# Working through binder swaps on a putative adenylate kinase

The target is a putative adenylate kinase from Euryarchaeota, and the binder is a nanobody.

Target sequence: MMIALSGTPGTGKSSVADMLLQNGITVIRATETVDPYRLGADPDRDTDIIDDEQWAKEFRPIDGVVEGHLSHLLRADRIIILRCRPDILKERLERRGYSEDKVRENVEAELLDVILAEAVDIHGPEKIYEIDTTKDDMTSVTRKVLEVITGTATPASGTVDWLIACGDML

Starting binder sequence: QVQLVESGGGLVQPGGSLRLSCVDSRSILRRYIANWYRQAPGKERELVAALRRSGKTYYADSVKGRFTISRDNAKNTVYLQMRDLKPEDTAVYYCNLMRSSFDRSSPWGQGTQVTVSS

Folding the sequences together gives this model.
């Protein structure tokens, strides 16, 4: 069974992946698989440009978790989407030293449900497990992720609408 | 590769109306969040309106009540209906899809100029 762990940069995916590895769960970091699909860097966005369509098409299924902000594009069996309230996300990304433009793009993407919308379009809502990480520590978030991995969680999508809470941040 | 083409801009008097169009030749607009942005000379590009796949909309405070975003999936077109135009609305208007990835197929077009002047 392949499980995607996705979410906007800054929602806690990397920390959760570290904890899953410590619990003996097989984890692949999507960033470690994209080199053959790299098209170049975009200095205006401080990010690598990836042929995500070809990457997703050619990705061989594994028994484990694939972690990365593009992993919801894969043909996974369950799709976990980490969410974070945009004002908290902004602070996290600024502490990482992202440029103002990169922070704005990612905060706007989280406000407008970009990753969730892509995941629902590709997989349907029955495969989606949305987890709000705003108030939880990473141990609590990892426990919720383990419930998805073991099949004890119920699918949940559309449980968060940041435009109601934070739309003025646009 | 997605190609977005903006049109419908022009010169208009204050209080006038324009309808901007954004056409997607590859029929991908209905699957993503469609946005209108604008950029005035010497200013940063700003989000003006967004239409989520659910049909929910967002508008910047400066245009709320005057601008309406809509979609016609049969024509693969997103519209920005602009009413009660003001000189402050003068800008190049861009249509864009919001995506989780960035690549050379990014949907930024050349934009369409809107000029509001008496």
């Amino acid at each position: 069974m392949m499980i995607a762990l996705s979410g906007t940069p800054g929602t806690g995916k990397s920390s959760v992946a570290d904890m899953l590895l410590q619990n003996g769960i097989t984890v692949i970091r999507a960033t470690e698989t994209v080199d053959p699909y790299r098209l170049g860097a975009d200095p205006d966005r401080d990010t690598d440009i990836i042929d995500d369509e070809q990457w997703a098409k050619e990705f061989r299924p594994i028994d484990g978790v694939v972690e990365g902000h593009l992993s919801h594009l894969l043909r996974a069996d369950r799709i976990i989407i980490l969410r974070c309230r945009p004002d908290i996300l902004k602070e996290r990304l600024e502490r990482r030293g992202y440029s103002e433009d990169k922070v704005r793009e990612n905060v706007e993407a989280e406000l407008l449900d970009v990753i969730l919308a892509e995941a629902v379009d590709i997989h349907g809502p029955e495969k989606i497990y949305e987890i709000d990480t705003t108030k939880d520590d990473m141990t609590s978030v990892t426990r919720k992720v383990l419930e998805v991995i073991t099949g004890t969680a119920t699918p949940a999508s559309g449980t968060v609408d940041w435009l109601i809470a934070c739309g003025d941040m646009l | 590769q997605v190609q977005l083409v903006e049109s419908g801009g022009g010169l208009v008097q204050p209080g006038g109306s324009l309808r901007l169009s954004c056409v997607d030749s590859r029929s991908i607009l209905r699957r993503y969040i469609a946005n209108w942005y604008r950029q005035a000379p010497g200013k940063e590009r700003e989000l003006v309106a967004a239409l989520r796949r659910s049909g929910k909309t967002y508008y910047a405070d400066s245009v709320k009540g005057r601008f309406t975003i809509s979609r016609d999936n049969a024509k693969n077109t997103v519209y920005l209906q602009m009413r009660d135009l003001k000189p402050e609305d003068t800008a190049v208007y861009y249509c864009n899809l919001m995506r989780s990835s960035f690549d050379r197929s990014s949907p930024w077009g050349q934009g369409t100029q809107v000029t509001v002047s008496s």

Every structure and every binding effect described here is a computed prediction; nothing has been measured.

## Y58F

Q: The starting design is the first working design. Tyr58 of the binder sits in CDR2, and this variant makes it phenylalanine. How does it rank?

A: It ranks level with the working design, which stays unchanged. The Tyr58 side chain hydrogen-bonds to the backbone of target Leu170 and rests against that residue. Phe58 loses the hydrogen bond but keeps Leu170 and adds contact with target Leu163 and Gly167. Probably the extra nonpolar contact makes up for the lost hydroxyl.

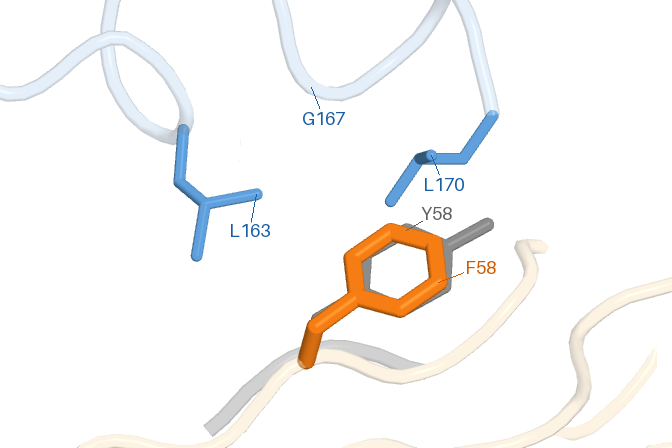
Close-up of Y58F, with the old side chain gray, the new one orange and target residues Leu163, Gly167 and Leu170 blue. In every panel, a dashed line is a polar contact in that particular model; the text follows the consensus of the predictions, so the two can differ.

## R53P and S101D

Q: Two binder loops change together: Arg53 in CDR2 becomes proline, and Ser101 in CDR3 becomes aspartate. What is the predicted effect?

A: It is about neutral, so the working design stands. The Arg53 side chain hydrogen-bonds to the backbone of target Ala117, and Pro53 makes no lasting contact. Ser101 hydrogen-bonds to target Asp52 and touches Leu70; Asp101 only grazes His69 and Leu70. An acid facing Asp52 should be unwelcome, yet the pair holds level, and the contacts do not explain why.

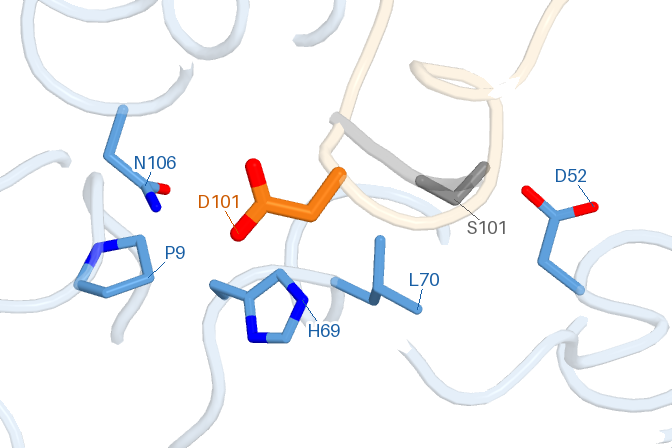
Close-up of S101D, with target residues Pro9, Asp52, His69, Leu70 and Asn106.

## K56Y and S101V

Q: Lys56 in CDR2 becomes tyrosine, while Ser101 in CDR3 becomes valine. Is the variant favored?

A: No, the calculation disfavors it, and the working design is kept. Lys56 forms a salt bridge with target Asp161, and Ser101 hydrogen-bonds to Asp52. For the variant, the modelling finds no placement it can trust, so there are no new contacts to compare. A likely factor is that neither tyrosine nor valine can offer a positive charge to this acidic surface, but the two swaps cannot be told apart.

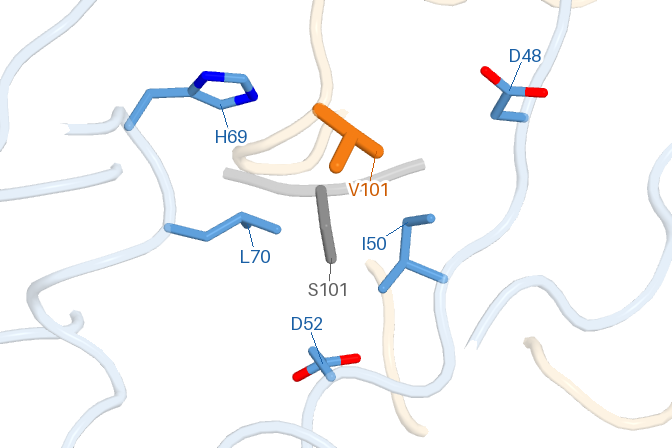
Close-up of S101V, with target residues Asp48, Ile50, Asp52, His69 and Leu70.

## Y32N and S101R

Q: Tyr32 in CDR1 becomes asparagine, and Ser101 in CDR3 becomes arginine. Where does this variant land?

A: It lands level with the working design, which does not change. Residue 32 has no lasting target contact before or after. Arg101 forms a salt bridge with target Asp52 and touches Leu70, but the neighboring Arg99 gives up its own salt bridge with Asp52. One reading is that the two arginines compete for a single acid, so little is gained overall.

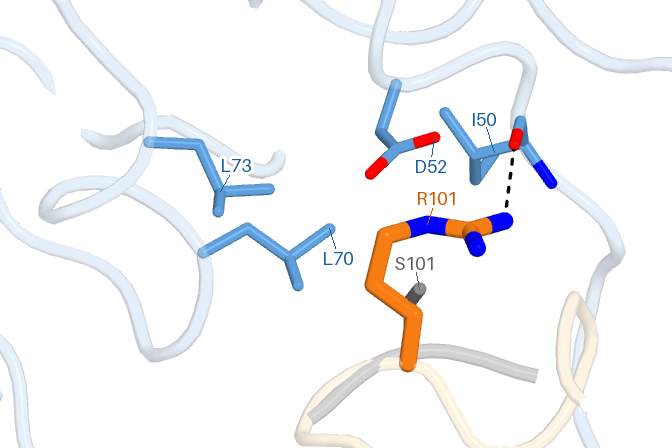
Close-up of S101R, with target residues Ile50, Asp52, Leu70 and Leu73.

## R31K and R104F

Q: Arg31 in CDR1 becomes lysine, a swap that keeps the charge. Arg104 in CDR3 becomes phenylalanine, a swap that does not. What does the pair do?

A: It ranks far better and becomes the working design. Arg31 rests against target Asp121, whereas Lys31 forms a salt bridge with Glu53. Arg104 only brushes Ile49, whereas Phe104 lies against Pro9, Asn106, Ala109, Val114 and Ile115. Burying an aromatic ring on this largely nonpolar patch probably helps, though the share owed to each swap is not separated here.

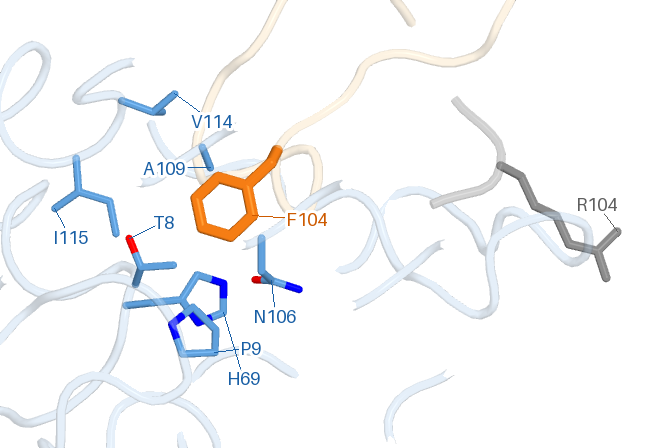
Close-up of R104F, with the old binder laid onto the new pose and target residues Thr8, Pro9, His69, Asn106, Ala109, Val114 and Ile115.

## K56R and S100T

Q: Both swaps look mild: Lys56 in CDR2 becomes arginine, and Ser100 in CDR3 becomes threonine. How does the working design respond?

A: The variant ranks far worse, so it is not carried forward. In the working design Lys56 lightly touches target Asp161, while Ser100 hydrogen-bonds to Glu118 through both its backbone and its side chain. The variant gives no dependable pose. Threonine is bulkier than serine, which may matter at a close contact, but the arginine could equally be involved.

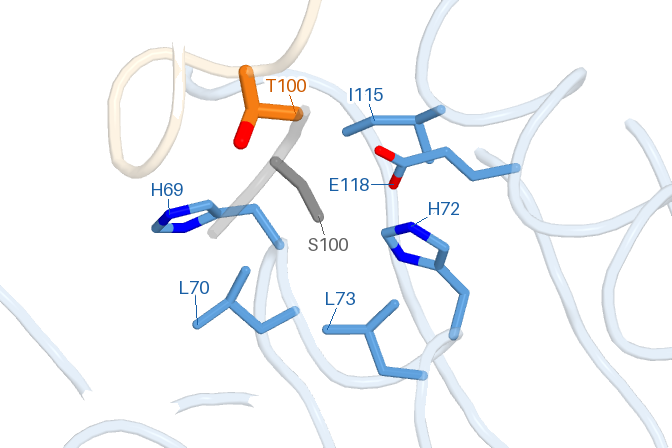
Close-up of S100T, with target residues His69, Leu70, His72, Leu73, Ile115 and Glu118.

## R52T and S100H

Q: Arg52 in CDR2 becomes threonine, and Ser100 in CDR3 becomes histidine. Is the complex predicted to hold?

A: The pair is predicted to destabilize it strongly, and the working design remains. Arg52 forms salt bridges with target Asp113 and Asp161 and touches Leu163; Ser100 hydrogen-bonds to Glu118. None of this can be traced in the variant, whose modelled position is unreliable. Histidine is much larger than serine, a plausible source of trouble, but the lost arginine charge is another candidate.

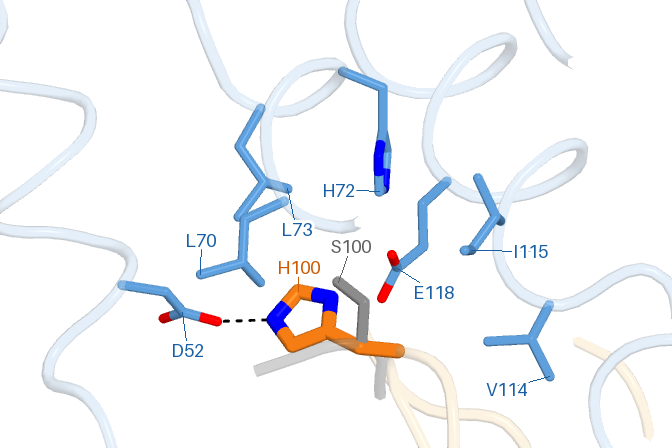
Close-up of S100H, with target residues Asp52, Leu70, His72, Leu73, Val114, Ile115 and Glu118.

## M98Q and F102A

Q: Two CDR3 side chains lose nonpolar character or bulk: Met98 becomes glutamine, and Phe102 becomes alanine. What follows?

A: The predicted effect is strongly negative, and the working design is retained. Met98 lies against target Glu108, Ala109 and Val114. Phe102 touches Ile49 and makes a backbone hydrogen bond to Arg45. The model cannot place the variant with confidence. Lost nonpolar contact is the likeliest common thread, with no way to divide it between the two positions.

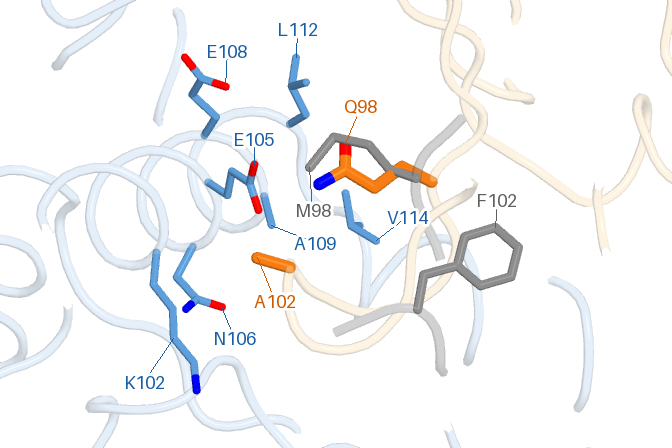
Close-up of M98Q and F102A, with target residues Lys102, Glu105, Asn106, Glu108, Ala109, Leu112 and Val114.

## S100N and D103A

Q: Also in CDR3, Ser100 becomes asparagine and Asp103 becomes alanine. Better or worse?

A: Far worse, by the calculation, so the working design does not move. Ser100 hydrogen-bonds to target Glu118. Asp103 hydrogen-bonds to Thr47 through its side chain and to Arg45 through its backbone. The variant has no well-defined pose. Asparagine's larger side chain may fit poorly where serine sits, but the loss of Asp103 comes with it and could contribute.

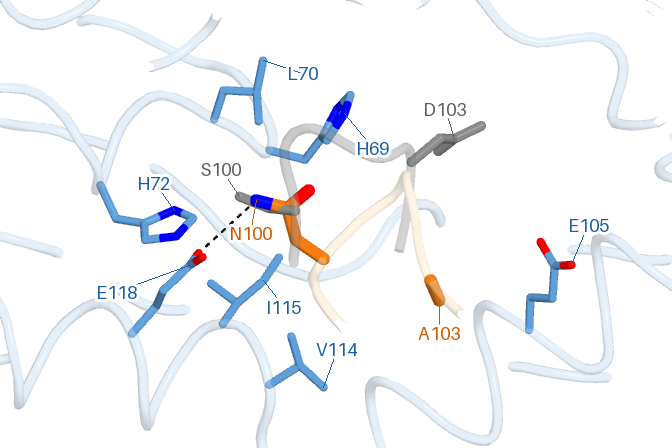
Close-up of S100N and D103A, with target residues His69, Leu70, His72, Glu105, Val114, Ile115 and Glu118.

## P107D

Q: A single swap near the end of CDR3 turns Pro107 into aspartate. Does a new negative charge help?

A: The variant ranks worse, and the working design stays. Pro107 hardly meets the target, only grazing Asp42, while Asp107 gains a salt bridge with target Arg45. In exchange, binder Ser105 loses its backbone hydrogen bond to Arg45, and Ala50 loses contact with Leu112. The new salt bridge apparently does not repay those losses.

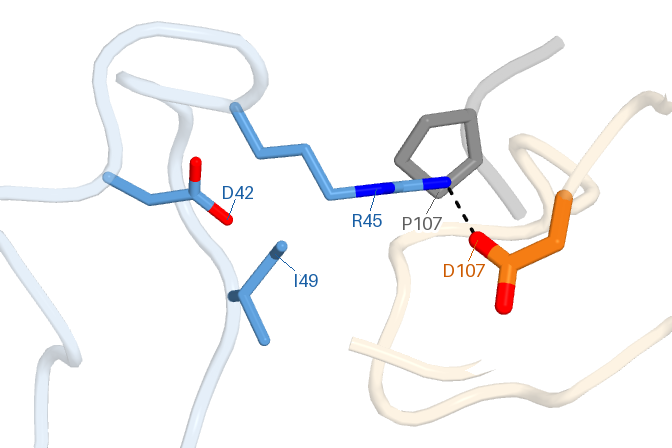
Close-up of P107D, with target residues Asp42, Arg45 and Ile49.

## F104L

Q: Phe104, in CDR3 of the working design, becomes leucine. Will another nonpolar side chain serve?

A: Not as well: the swap is disfavored by the calculation and is not adopted. Phe104 touches target Pro9, Asn106, Ala109, Val114 and Ile115, whereas Leu104 has no lasting contact. Binder Ser101 also loses its hydrogen bonds to Ile50 and Asp52. Leucine is smaller and lacks the aromatic ring, which probably leaves it unable to replace phenylalanine here.

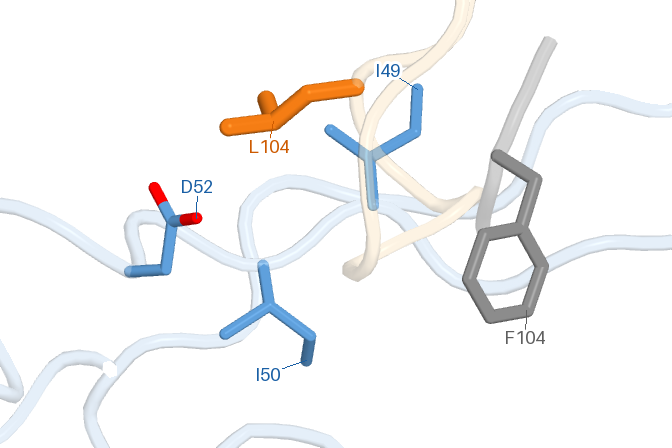
Close-up of F104L, with the old binder laid onto the new pose and target residues Ile49, Ile50 and Asp52.

## R52I

Q: Arg52 in CDR2 faces target acids. This variant makes it isoleucine and changes nothing else. What is the result?

A: It ranks better and becomes the working design. Arg52 gives up salt bridges with target Asp113 and Asp161, along with contact to Leu163. Ile52 rests against Leu112 instead, and binder Lys56 now forms a salt bridge with Asp113. A fair inference is that a nonpolar side chain suits Leu112, while Lys56 still answers the nearby negative charge.

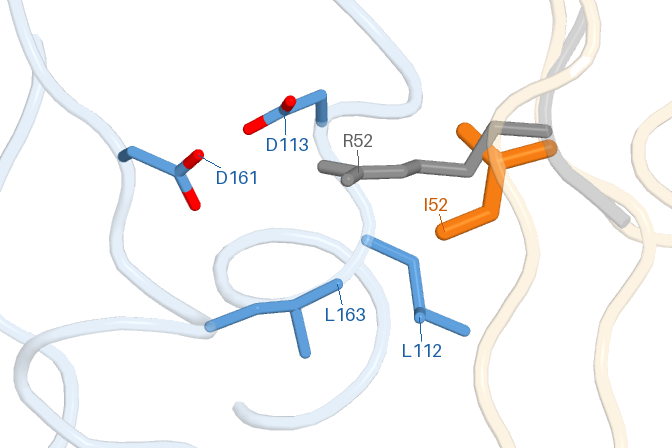
Close-up of R52I, with target residues Leu112, Asp113, Asp161 and Leu163.

## M98F and D103G

Q: In CDR3, Met98 becomes phenylalanine and Asp103 becomes glycine. How do they fare together?

A: The predicted change is negligible, so the working design is kept. Phe98 holds on to target Glu108, Ala109 and Val114 and adds Leu112. Gly103 loses Asp103's hydrogen bonds to Arg45 and Thr47 and its salt bridge with Lys102, leaving only light touches. Gains at one position may offset losses at the other, but the pair does not prove it.

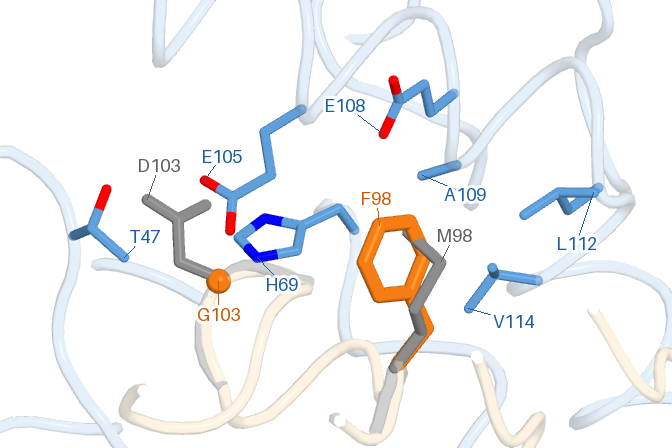
Close-up of M98F and D103G, with target residues Thr47, His69, Glu105, Glu108, Ala109, Leu112 and Val114.

## R99P and S105D

Q: Arg99 becomes proline and Ser105 becomes aspartate, both in CDR3. Does the binding mode survive?

A: It does not: the variant ranks far worse and sits in a different pose, so the working design stands. Arg99 forms a salt bridge with target Asp52, and Pro99 has no lasting contact. Binder Ser105 touches target Glu105 and makes a backbone hydrogen bond to Arg45; Asp105 hydrogen-bonds to target Ser99 instead. Losing the positive charge opposite Asp52 is a probable factor, though not an isolated one.

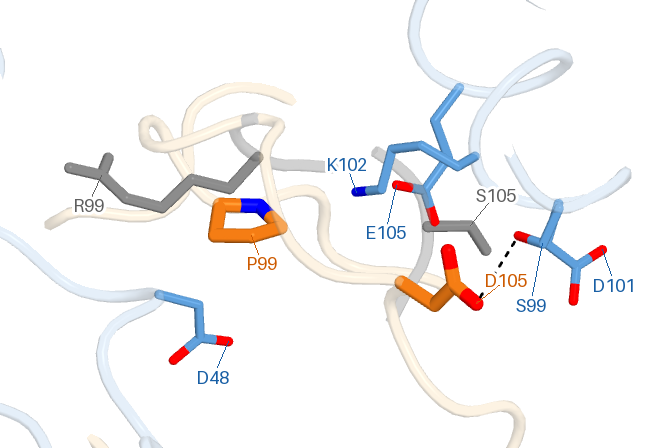
Close-up of S105D and R99P, with the old binder laid onto the new pose and target residues Asp48, Ser99, Asp101, Lys102 and Glu105.

## K56R and S101V

Q: Lys56 in CDR2 becomes arginine, and Ser101 in CDR3 becomes valine. Can the working design absorb both?

A: The pair is predicted to be strongly destabilizing and is set aside. Lys56 forms salt bridges with target Asp113 and Asp161. Ser101 hydrogen-bonds to Asp52 and, backbone to backbone, to Ile50. The variant's pose is too uncertain to read contacts from. Valine cannot supply a side-chain hydrogen bond to Asp52, which may contribute, but arginine at 56 remains a possible cause too.

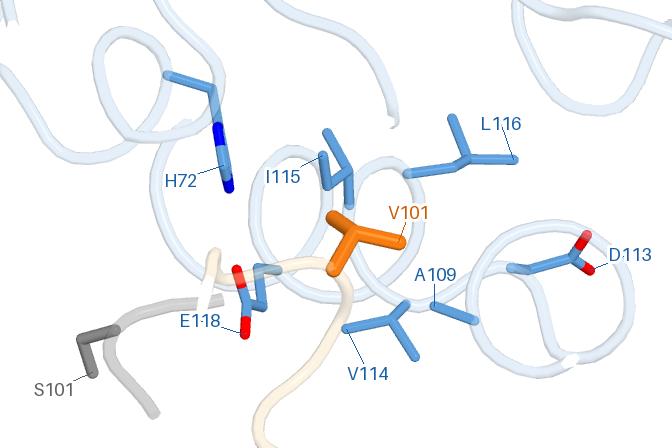
Close-up of S101V, with the variant laid onto the earlier design's pose and target residues His72, Ala109, Asp113, Val114, Ile115, Leu116 and Glu118.

## I33V and R53G

Q: Ile33 in CDR1 becomes valine, and Arg53 in CDR2 becomes glycine. Does trimming both side chains matter?

A: The pair is favored by the calculation and becomes the working design. Yet the contacts scarcely change: residue 33 still rests against target Leu112 and Val114, and residue 53 still only skims Ala117. They therefore do not explain the gain, nor show which swap provides it.

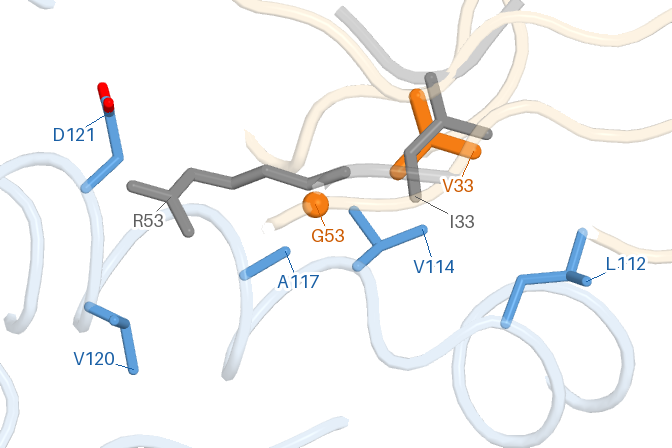
Close-up of I33V and R53G, with target residues Leu112, Val114, Ala117, Val120 and Asp121.

## S100A

Q: Ser100 in CDR3 becomes alanine, with no other change. How much does its hydroxyl matter?

A: Very little, on this prediction: the variant ranks about level, and the working design stays as it is. Ser100 hydrogen-bonds to target Glu118 through backbone and side chain; Ala100 keeps only the backbone bond. That remaining bond, together with the small side chain, may be enough at this position.

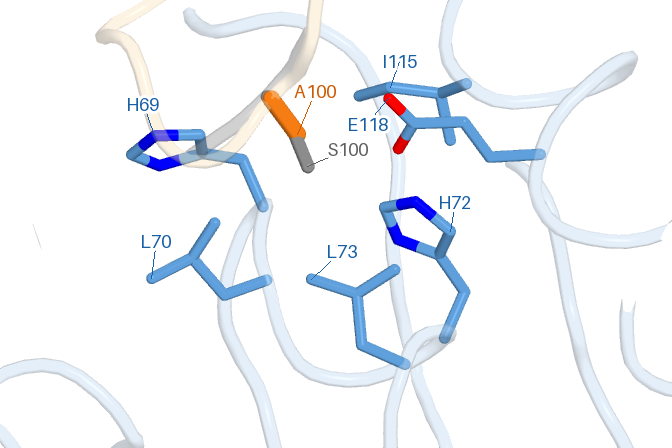
Close-up of S100A, with target residues His69, Leu70, His72, Leu73, Ile115 and Glu118.

## The design that emerges

The best design overall carries R31K, I33V, R52I, R53G and R104F, and it is predicted to rank far better than the start.

Final binder sequence: QVQLVESGGGLVQPGGSLRLSCVDSRSILRKYVANWYRQAPGKERELVAALIGSGKTYYADSVKGRFTISRDNAKNTVYLQMRDLKPEDTAVYYCNLMRSSFDFSSPWGQGTQVTVSS

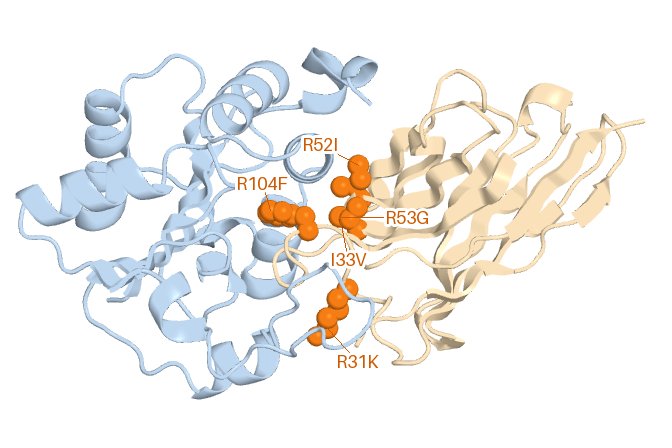
The whole final complex, with the target pale blue, the binder pale orange and the side chains that differ from the start shown as orange spheres.

## What this target wants from a binder

The predictions favor a nonpolar core with charged and polar contacts around it. The clearest lesson is at binder position 104, where phenylalanine meets target Pro9, Ala109, Val114 and Ile115: leucine alone does worse. Position 52 favors isoleucine over arginine, beside Leu112. Position 33 keeps its contacts as either isoleucine or valine. Position 98 appears to want a nonpolar side chain; phenylalanine is tolerated in a pair, while glutamine appears only in a failing one.

Around that core, the target's acids call for positive charge. Lys56 faces Asp113 and Asp161, and Arg99 faces Asp52. Every replacement tried at either position ranks worse, but always alongside a second swap, so keeping both is sensible rather than proven.

Position 100 favors a small side chain: alanine matches serine, whereas threonine, histidine and asparagine appear only in failing pairs. At 101, serine, aspartate and arginine are all compatible with level rankings, while valine occurs in two failing pairs. Position 58 accepts tyrosine or phenylalanine, and position 53 does not seem to need its arginine.

The predictions advise against aspartate at 107, even though it gains a salt bridge. Position 103 remains unsettled: losing its aspartate is tolerated in one pair and coincides with failure in another. The broader lesson is that a new contact is worth having only if the contacts around it survive.